The target is a 4Fe-4S ferredoxin-type domain-containing protein: MSEHREYPFPEIDPDICKGCRLCVAACPTDVLVISPKLNSKGFHYSEYVGQGCIGCGNCFYVCPEPSAVTVYLKGYVPEEEVS

The starting nanobody, numbered sequentially along its chain: EVQLVESGGGLVQAGGSLRLSCAASGFSGSISVMYWYRQAPGKQRVVVASIPIYGPYYYSNSVKGRFTISRDNAKNTVYLQMNSLKPEDTAVYYCAALIIDYMYYYMDKYWGQGTQVTVSS

Predicted structure:
Amino acid sequence: MSEHREYPFPEIDPDICKGCRLCVAACPTDVLVISPKLNSKGFHYSEYVGQGCIGCGNCFYVCPEPSAVTVYLKGYVPEEEVS
Amino acid sequence: EVQLVESGGGLVQAGGSLRLSCAASGFSGSISVMYWYRQAPGKQRVVVASIPIYGPYYYSNSVKGRFTISRDNAKNTVYLQMNSLKPEDTAVYYCAALIIDYMYYYMDKYWGQGTQVTVSS
């Protein structure tokens, strides 16, 4: 059922992230980890564990890489299209 | 040596108010985010509010409209004004700060010792 969508959540662009760990340290609920995998630029990128985000936005505010982190809040519809 | 010292806790009747303070000292570098957490008896420690140096404040849904976080960057101090207190707000309240430490090329979250807030019905 669509009502089980789990807002809020962060999204990390693995191709922009450079693995500085600032977002991991800033997360008050510890829901971000550094992946053991490398992106195409050779960095271990940050990733969301899939649950537990509270929408505080701290990961976004501490990240030095523009556009690497987006936080989707409850009630947000990111690609709403009207035909 | 990084120290975070909370003060202002205590016993208050439901509907009352308290103001918590937390002063950070003993660090070099910068404080990126300051936080208030609380831990109720038998429960996990949870974030109540946070205030990044750049950006908007965060409040948990259980405290929005009742609690106000603020920070004095010149004093490296964060405050939590708690109004309209309820028995469910009873907890140990912890201050935390994310600090980038130039001396050790290290970043981590540092914690205070906690201050007890008890709200009687």
């Amino acid at each position: 059922m669509s009502e089980h969508r789990e807002y809020p959540f962060p999204e990390i662009d693995p191709d922009i992230c450079k693995g500085c760990r600032l977002c991991v340290a800033a997360c008050p609920t510890d829901v971000l980890v550094i992946s053991p995998k490398l992106n195409s630029k050779g960095f271990h990128y940050s990733e969301y564990v899939g649950q537990g985000c509270i929408g505080c936005g701290n990961c976004f505010y501490v990240c030095p890489e523009p556009s690497a982190v987006t936080v989707y809040l409850k009630g947000y519809v990111p690609e709403e299209e009207v035909s | 040596e990084v120290q975070l010292v909370e003060s202002g806790g205590g016993l208050v009747q439901a509907g009352g108010s308290l103001r918590l303070s937390c002063a950070a000292s003993g660090f070099s570098g910068s404080i990126s985010v300051m936080y208030w957490y609380r831990q109720a008896p038998g429960k996990q420690r949870v974030v109540v509010a946070s205030i990044p140096i750049y950006g908007p404040y965060y409040y948990s849904n259980s405290v929005k409209g009742r609690f106000t976080i603020s920070r004095d960057n010149a004093k490296n101090t964060v405050y939590l004004q708690m109004n309209s207190l309820k028995p469910e707000d009873t907890a140990v309240y912890y201050c935390a700060a994310l600090i980038i430490d130039y001396m050790y090329y290290y970043m981590d979250k540092y914690w205070g010792q906690g201050t007890q807030v008890t709200v009687s019905s």

All structures and binding effects here are computed rather than measured.

Would S50K, in the binder's CDR2, disrupt binding to the target?

Result: Yes, predicted binding is severely disrupted. S50 hydrogen-bonds to N58 on a target helix, and with lysine the binder cannot be placed reliably. A long, charged side chain probably does not fit where the small hydroxyl sits. The starting design remains the current lead.

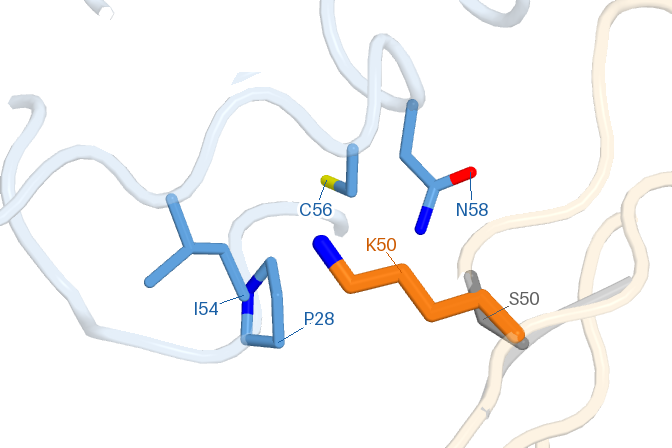
S50K overlaid on the earlier design's pose, with the old side chain gray, the new one orange and target P28, I54, C56 and N58 blue. Throughout, dashed lines are the polar contacts of just the one model drawn; only those that persist from model to model count as bonds in the text.

Should the CDR2 mutation Y54I be avoided?

Result: Not necessarily; it is predicted to be neutral. Tyrosine and isoleucine both merely graze target Y61, so the ring seems to contribute little. The current lead stands.

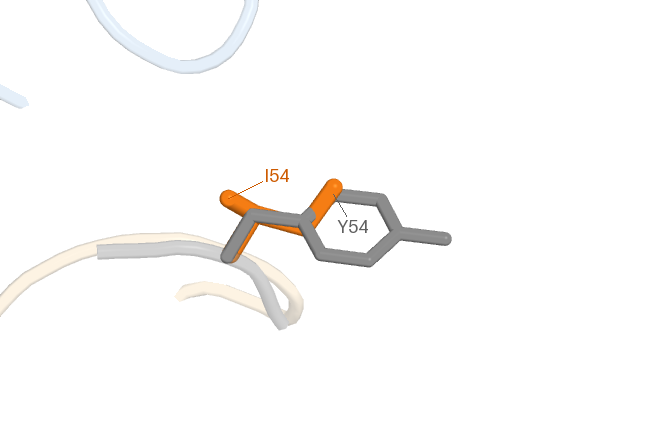
Y54I, with no target residue near enough to draw.

Plainly put, does Y35N in CDR1 help or harm binding?

Result: It harms predicted binding. Y35 hydrogen-bonds to the backbone of target A26 and rests against target P28, while the variant has no dependable pose. Asparagine is polar but probably too short to do both jobs, and tyrosine stays.

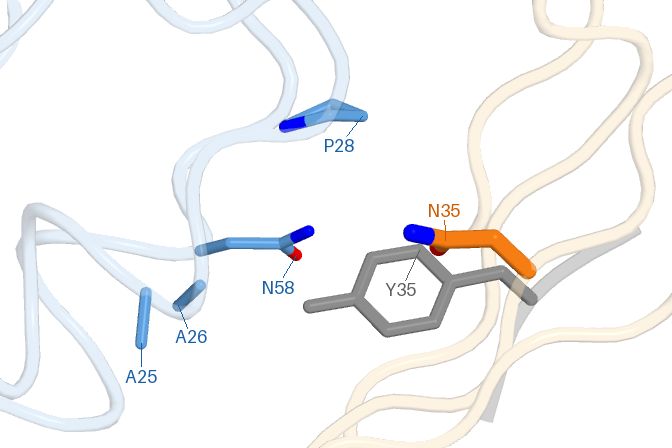
Y35N beside target A25, A26, P28 and N58.

Is the CDR2 variant P52S worse at binding than the current lead?

Result: No, it is modelled as equivalent. Proline brushes target N58, and serine brushes target Y61 instead. One marginal contact replaces another, and the mutation is not kept.

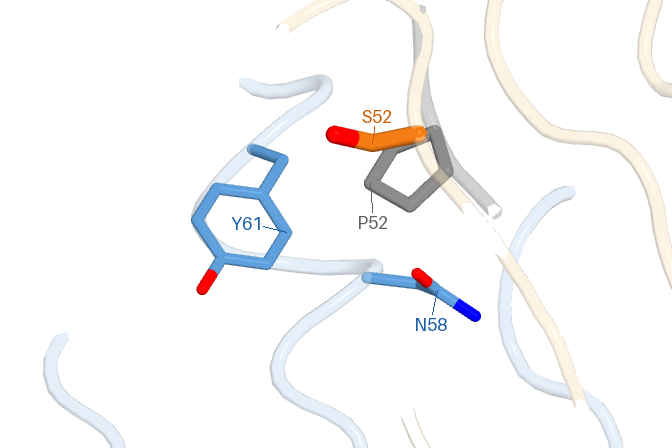
P52S with target N58 and Y61.

Would Y58I in CDR2 disrupt binding?

Result: Yes, computed binding falls sharply. The binder's Y58 lies against target loop residues I54 and C56, and isoleucine leaves the pose uncertain. A broad ring may cover this loop in a way a short, branched chain cannot. Y58 stays.

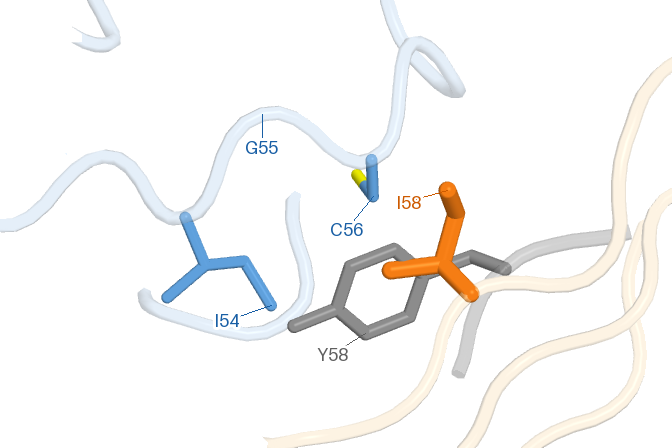
Y58I with target I54, G55 and C56.

Should P52F in CDR2 be avoided?

Result: No, it boosts predicted binding. Where proline only skims target N58, phenylalanine packs against target Y61 and V62. Since serine makes no difference here, the gain likely comes from a large nonpolar ring reaching this helical patch rather than from removing proline. This variant becomes the current lead.

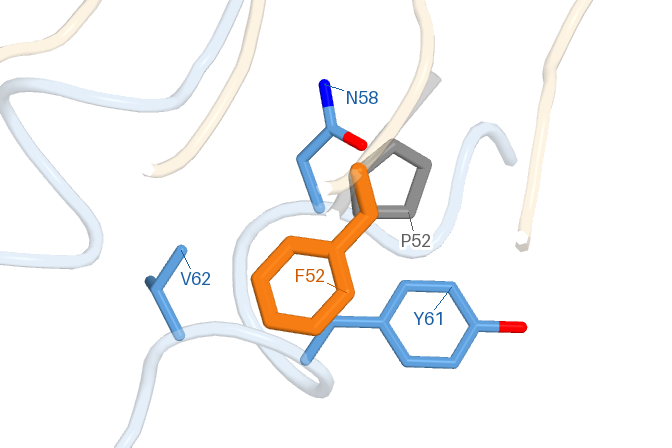
P52F with target N58, Y61 and V62.

Does Y35A in CDR1 help or harm binding?

Result: It harms it greatly in the prediction, and is not kept. A methyl group cannot replace tyrosine's hydrogen bond to target A26 and presumably covers little of target P28. No reliable pose emerges.

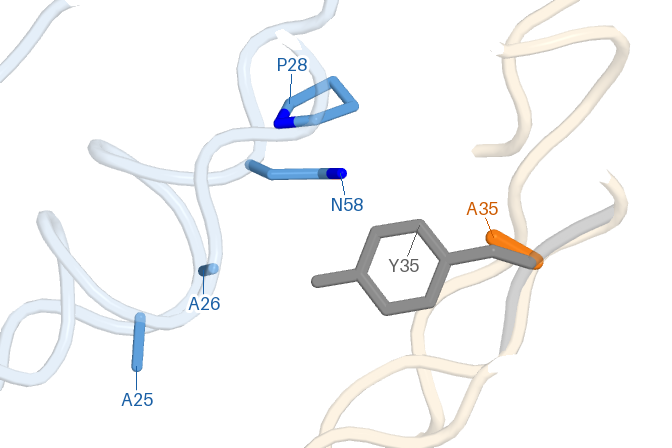
Y35A overlaid on the earlier design's pose, near target A25, A26, P28 and N58.

Is the CDR3 variant Y102N worse at binding than the current lead?

Result: No, it is computed to be about equal. Tyrosine hardly reaches target L22, and asparagine makes no lasting contact, so there seems little to lose. The current lead is unchanged.

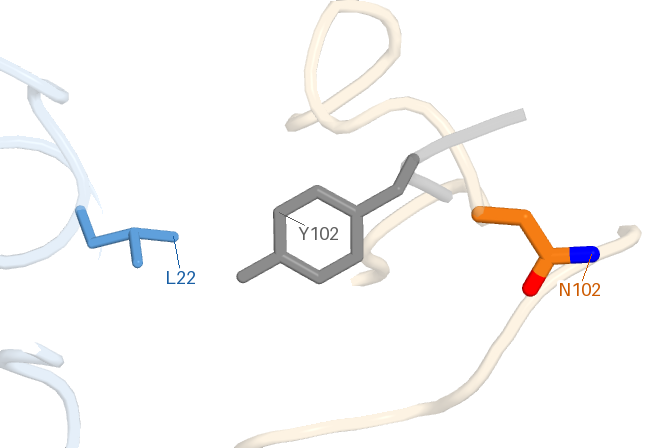
Y102N with target L22.

Would Y35R in CDR1 disrupt binding?

Result: Yes, modelled binding is badly disrupted, and the pose becomes uncertain. Arginine has length and hydrogen-bond donors, but its flexible, charged chain is probably a poor substitute for a ring against the target's uncharged A26 and P28. Y35 is retained.

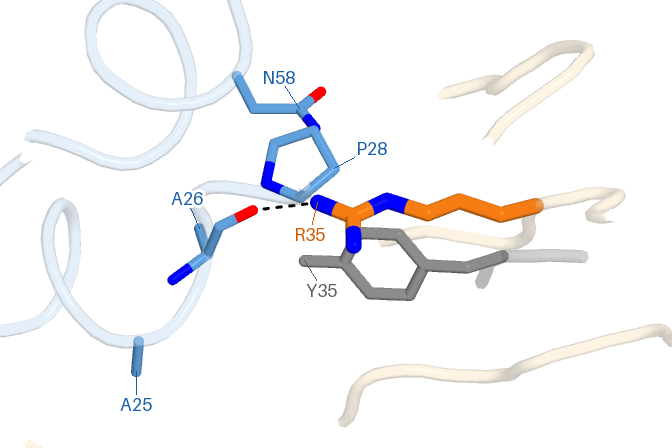
Y35R near target A25, A26, P28 and N58.

Should Y35T in CDR1 be avoided?

Result: Yes, predicted binding drops. Threonine loses the hydrogen bond to target A26 and only grazes target P28 and N58. Elsewhere, binder V47 gains packing against target I54, and binder Y58 against target G55, but these apparently do not make up the loss.

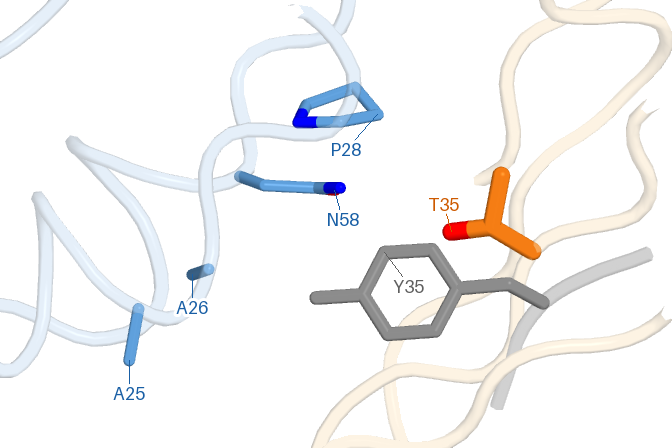
Y35T with target A25, A26, P28 and N58.

In plain terms, does M107F in CDR3 help or harm binding?

Result: It helps, according to the prediction. Methionine lies against target R21 and L22; phenylalanine keeps both and adds target C20 and A25, while binder L98 gives up its contact with A25. The rigid, broad ring plausibly covers this junction of loop and helix more fully. M107F joins P52F in the current lead.

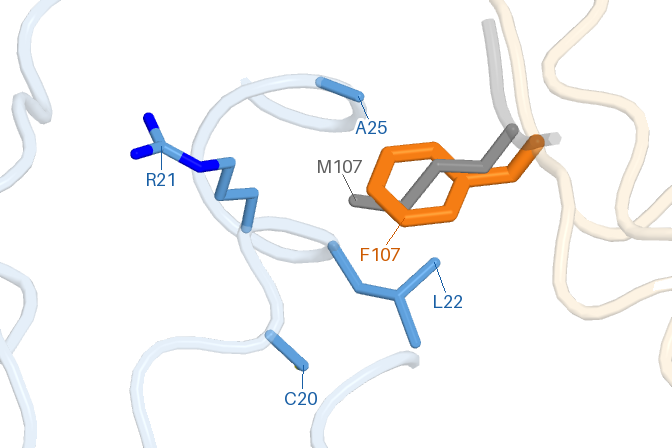
M107F with target C20, R21, L22 and A25.

Is the CDR3 variant M103D worse at binding than the current lead?

Result: No, its predicted binding is equivalent. Neither methionine nor aspartate holds a contact with the target, so the new charge probably faces solvent. The mutation is not carried forward.

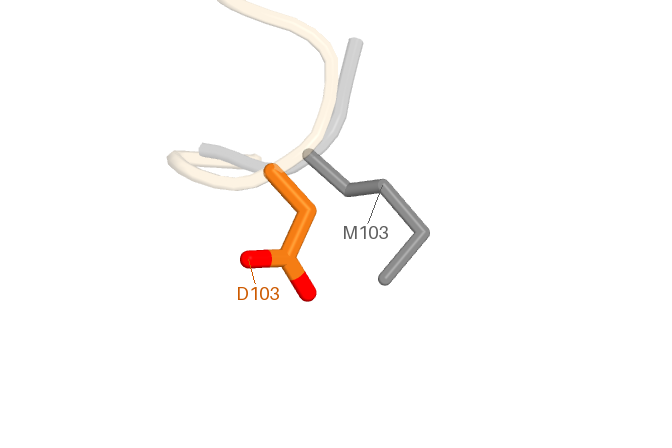
M103D, with no target residue close enough to show.

Would Y35F in CDR1 disrupt binding?

Result: Yes, binding is computed to weaken. Phenylalanine still packs against target A26 and P28, and binder L98 regains target A25, but the hydrogen bond to the A26 backbone is gone. Only the hydroxyl has been removed, which suggests that this bond matters in its own right. Tyrosine stays.

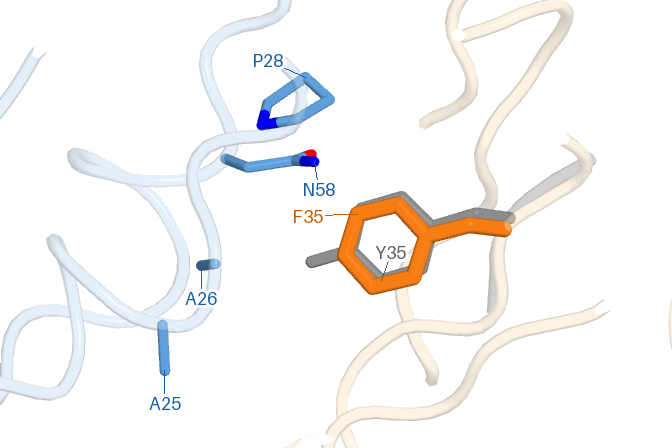
Y35F beside target A25, A26, P28 and N58.

Should I100L in CDR3 be avoided?

Result: Not necessarily; it is modelled as neutral. Isoleucine sits against target L22, and leucine touches it more lightly. Either nonpolar shape seems acceptable, and the current lead keeps I100.

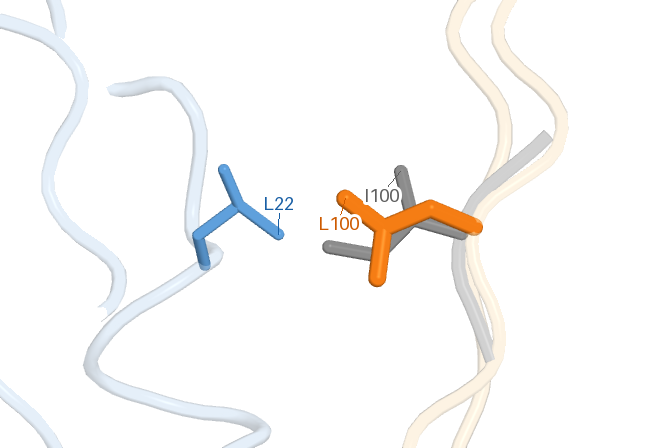
I100L with target L22.

Does V33D in CDR1 help or harm binding?

Result: It harms predicted binding severely. Valine makes only light contact with target N58 and V62, yet aspartate leaves no trustworthy pose. Those contacts alone do not explain so large a drop; the cost of burying a negative charge might. V33 stays.

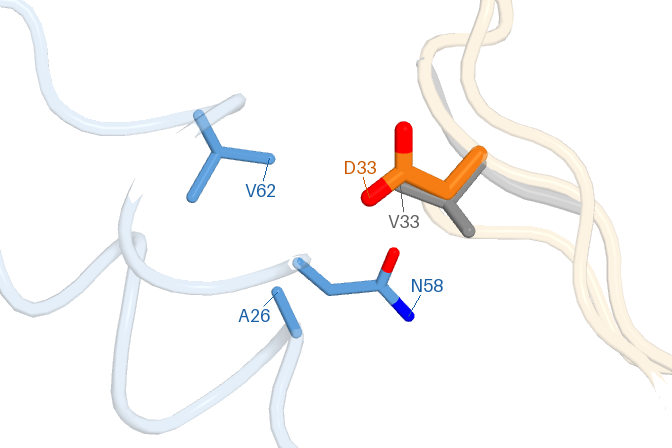
V33D overlaid on the earlier design's pose, near target A26, N58 and V62.

Is the CDR3 variant L98V worse at binding than the current lead?

Result: Yes, it is predicted to be worse, so leucine stays. Both side chains pack against target A26, leaving the difference unexplained by the contacts. The shorter valine may fill the space less snugly.

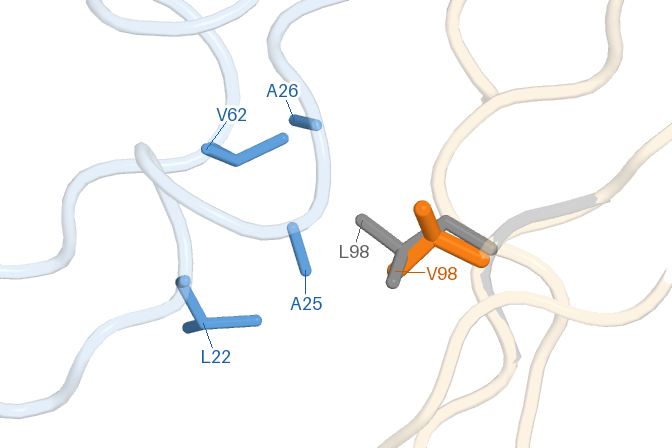
L98V with target L22, A25, A26 and V62.

Would Y35S in CDR1 disrupt binding?

Result: Yes, a large loss is predicted, and the variant is set aside. Tyrosine's hydrogen bond to target A26 and its packing on target A26 and P28 give way to no stable contact at all. A hydroxyl seems of little use without the ring that carries it to the target.

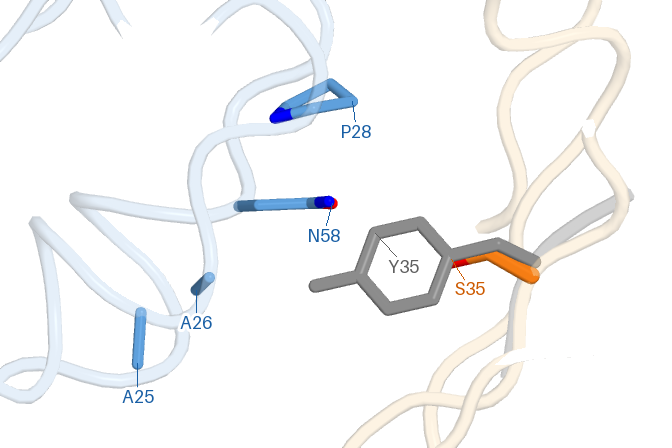
Y35S near target A25, A26, P28 and N58.

Should S32L in CDR1 be avoided?

Result: No, it boosts computed binding. Serine scarcely reaches target V62, whereas leucine packs against it, likely a better match for that nonpolar side chain. Binder V33 also settles against target N58, although framework Y37 loses its hydrogen bond to the backbone of target P28. S32L enters the current lead.

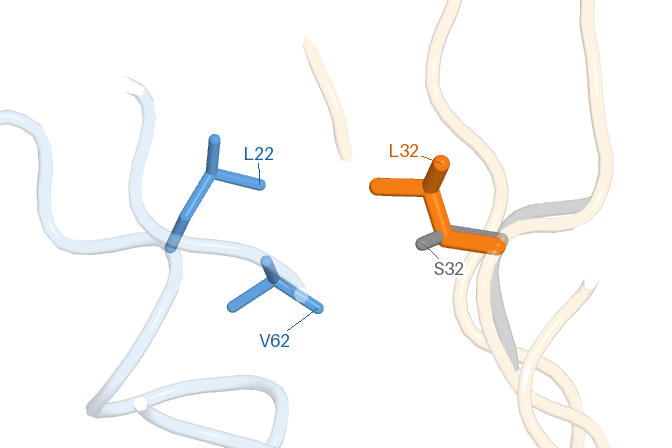
S32L with target L22 and V62.

Plainly, does P56M in CDR2 help or harm binding?

Result: Neither, really, in the prediction. Proline and methionine both rest on target Y61. Binder L98 picks up target A25 without evident benefit, and the current lead keeps proline.

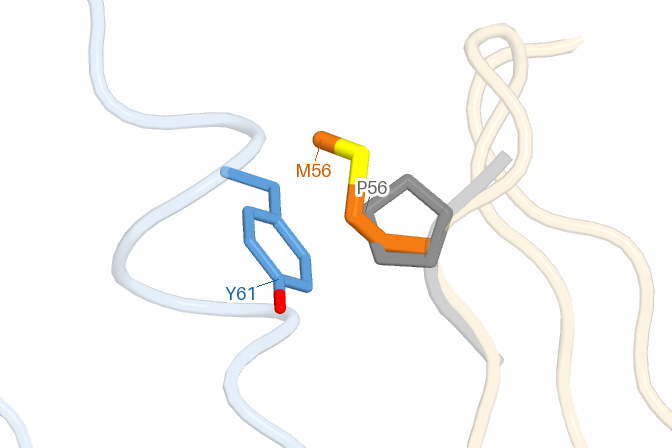
P56M with target Y61.

The best design overall carries S32L, P52F and M107F, and is predicted to bind far better than the start, with a confidently modelled interface: EVQLVESGGGLVQAGGSLRLSCAASGFSGSILVMYWYRQAPGKQRVVVASIFIYGPYYYSNSVKGRFTISRDNAKNTVYLQMNSLKPEDTAVYYCAALIIDYMYYYFDKYWGQGTQVTVSS

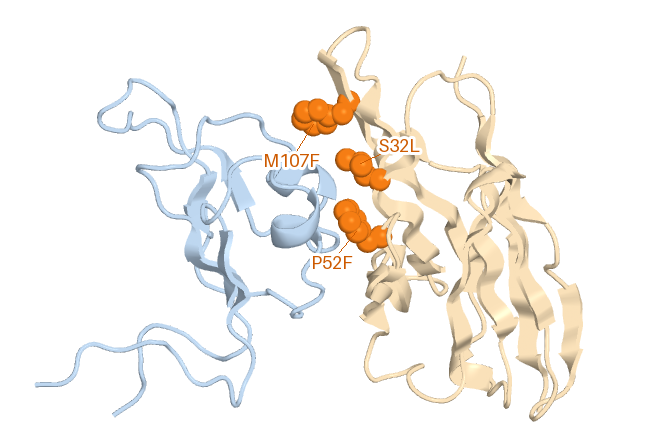
The final complex, with the target pale blue, the binder pale orange and the side chains changed by S32L, P52F and M107F as orange spheres.

What, then, does this target want from a binder? The predictions favor large nonpolar side chains on two patches: binder F52 and L32 over the helical surface at target Y61 and V62, and binder F107 over target C20, R21, L22 and A25. They also favor tyrosine at binder position 35, its ring on target A26 and P28 and its hydroxyl bonded to the A26 backbone; no replacement tried matches it. Around these, they favor keeping the binder's aromatic Y58 on target I54 and C56, its small polar S50 and nonpolar V33 at target N58, and its L98 on target A26.

The predictions argue against lysine at binder position 50, aspartate at 33 and arginine at 35, all of which bring charge into the interface, and against smaller side chains at 35, 58 and 98. Binder positions 54, 56, 100, 102 and 103 tolerate the one substitution tried at each, with no predicted gain.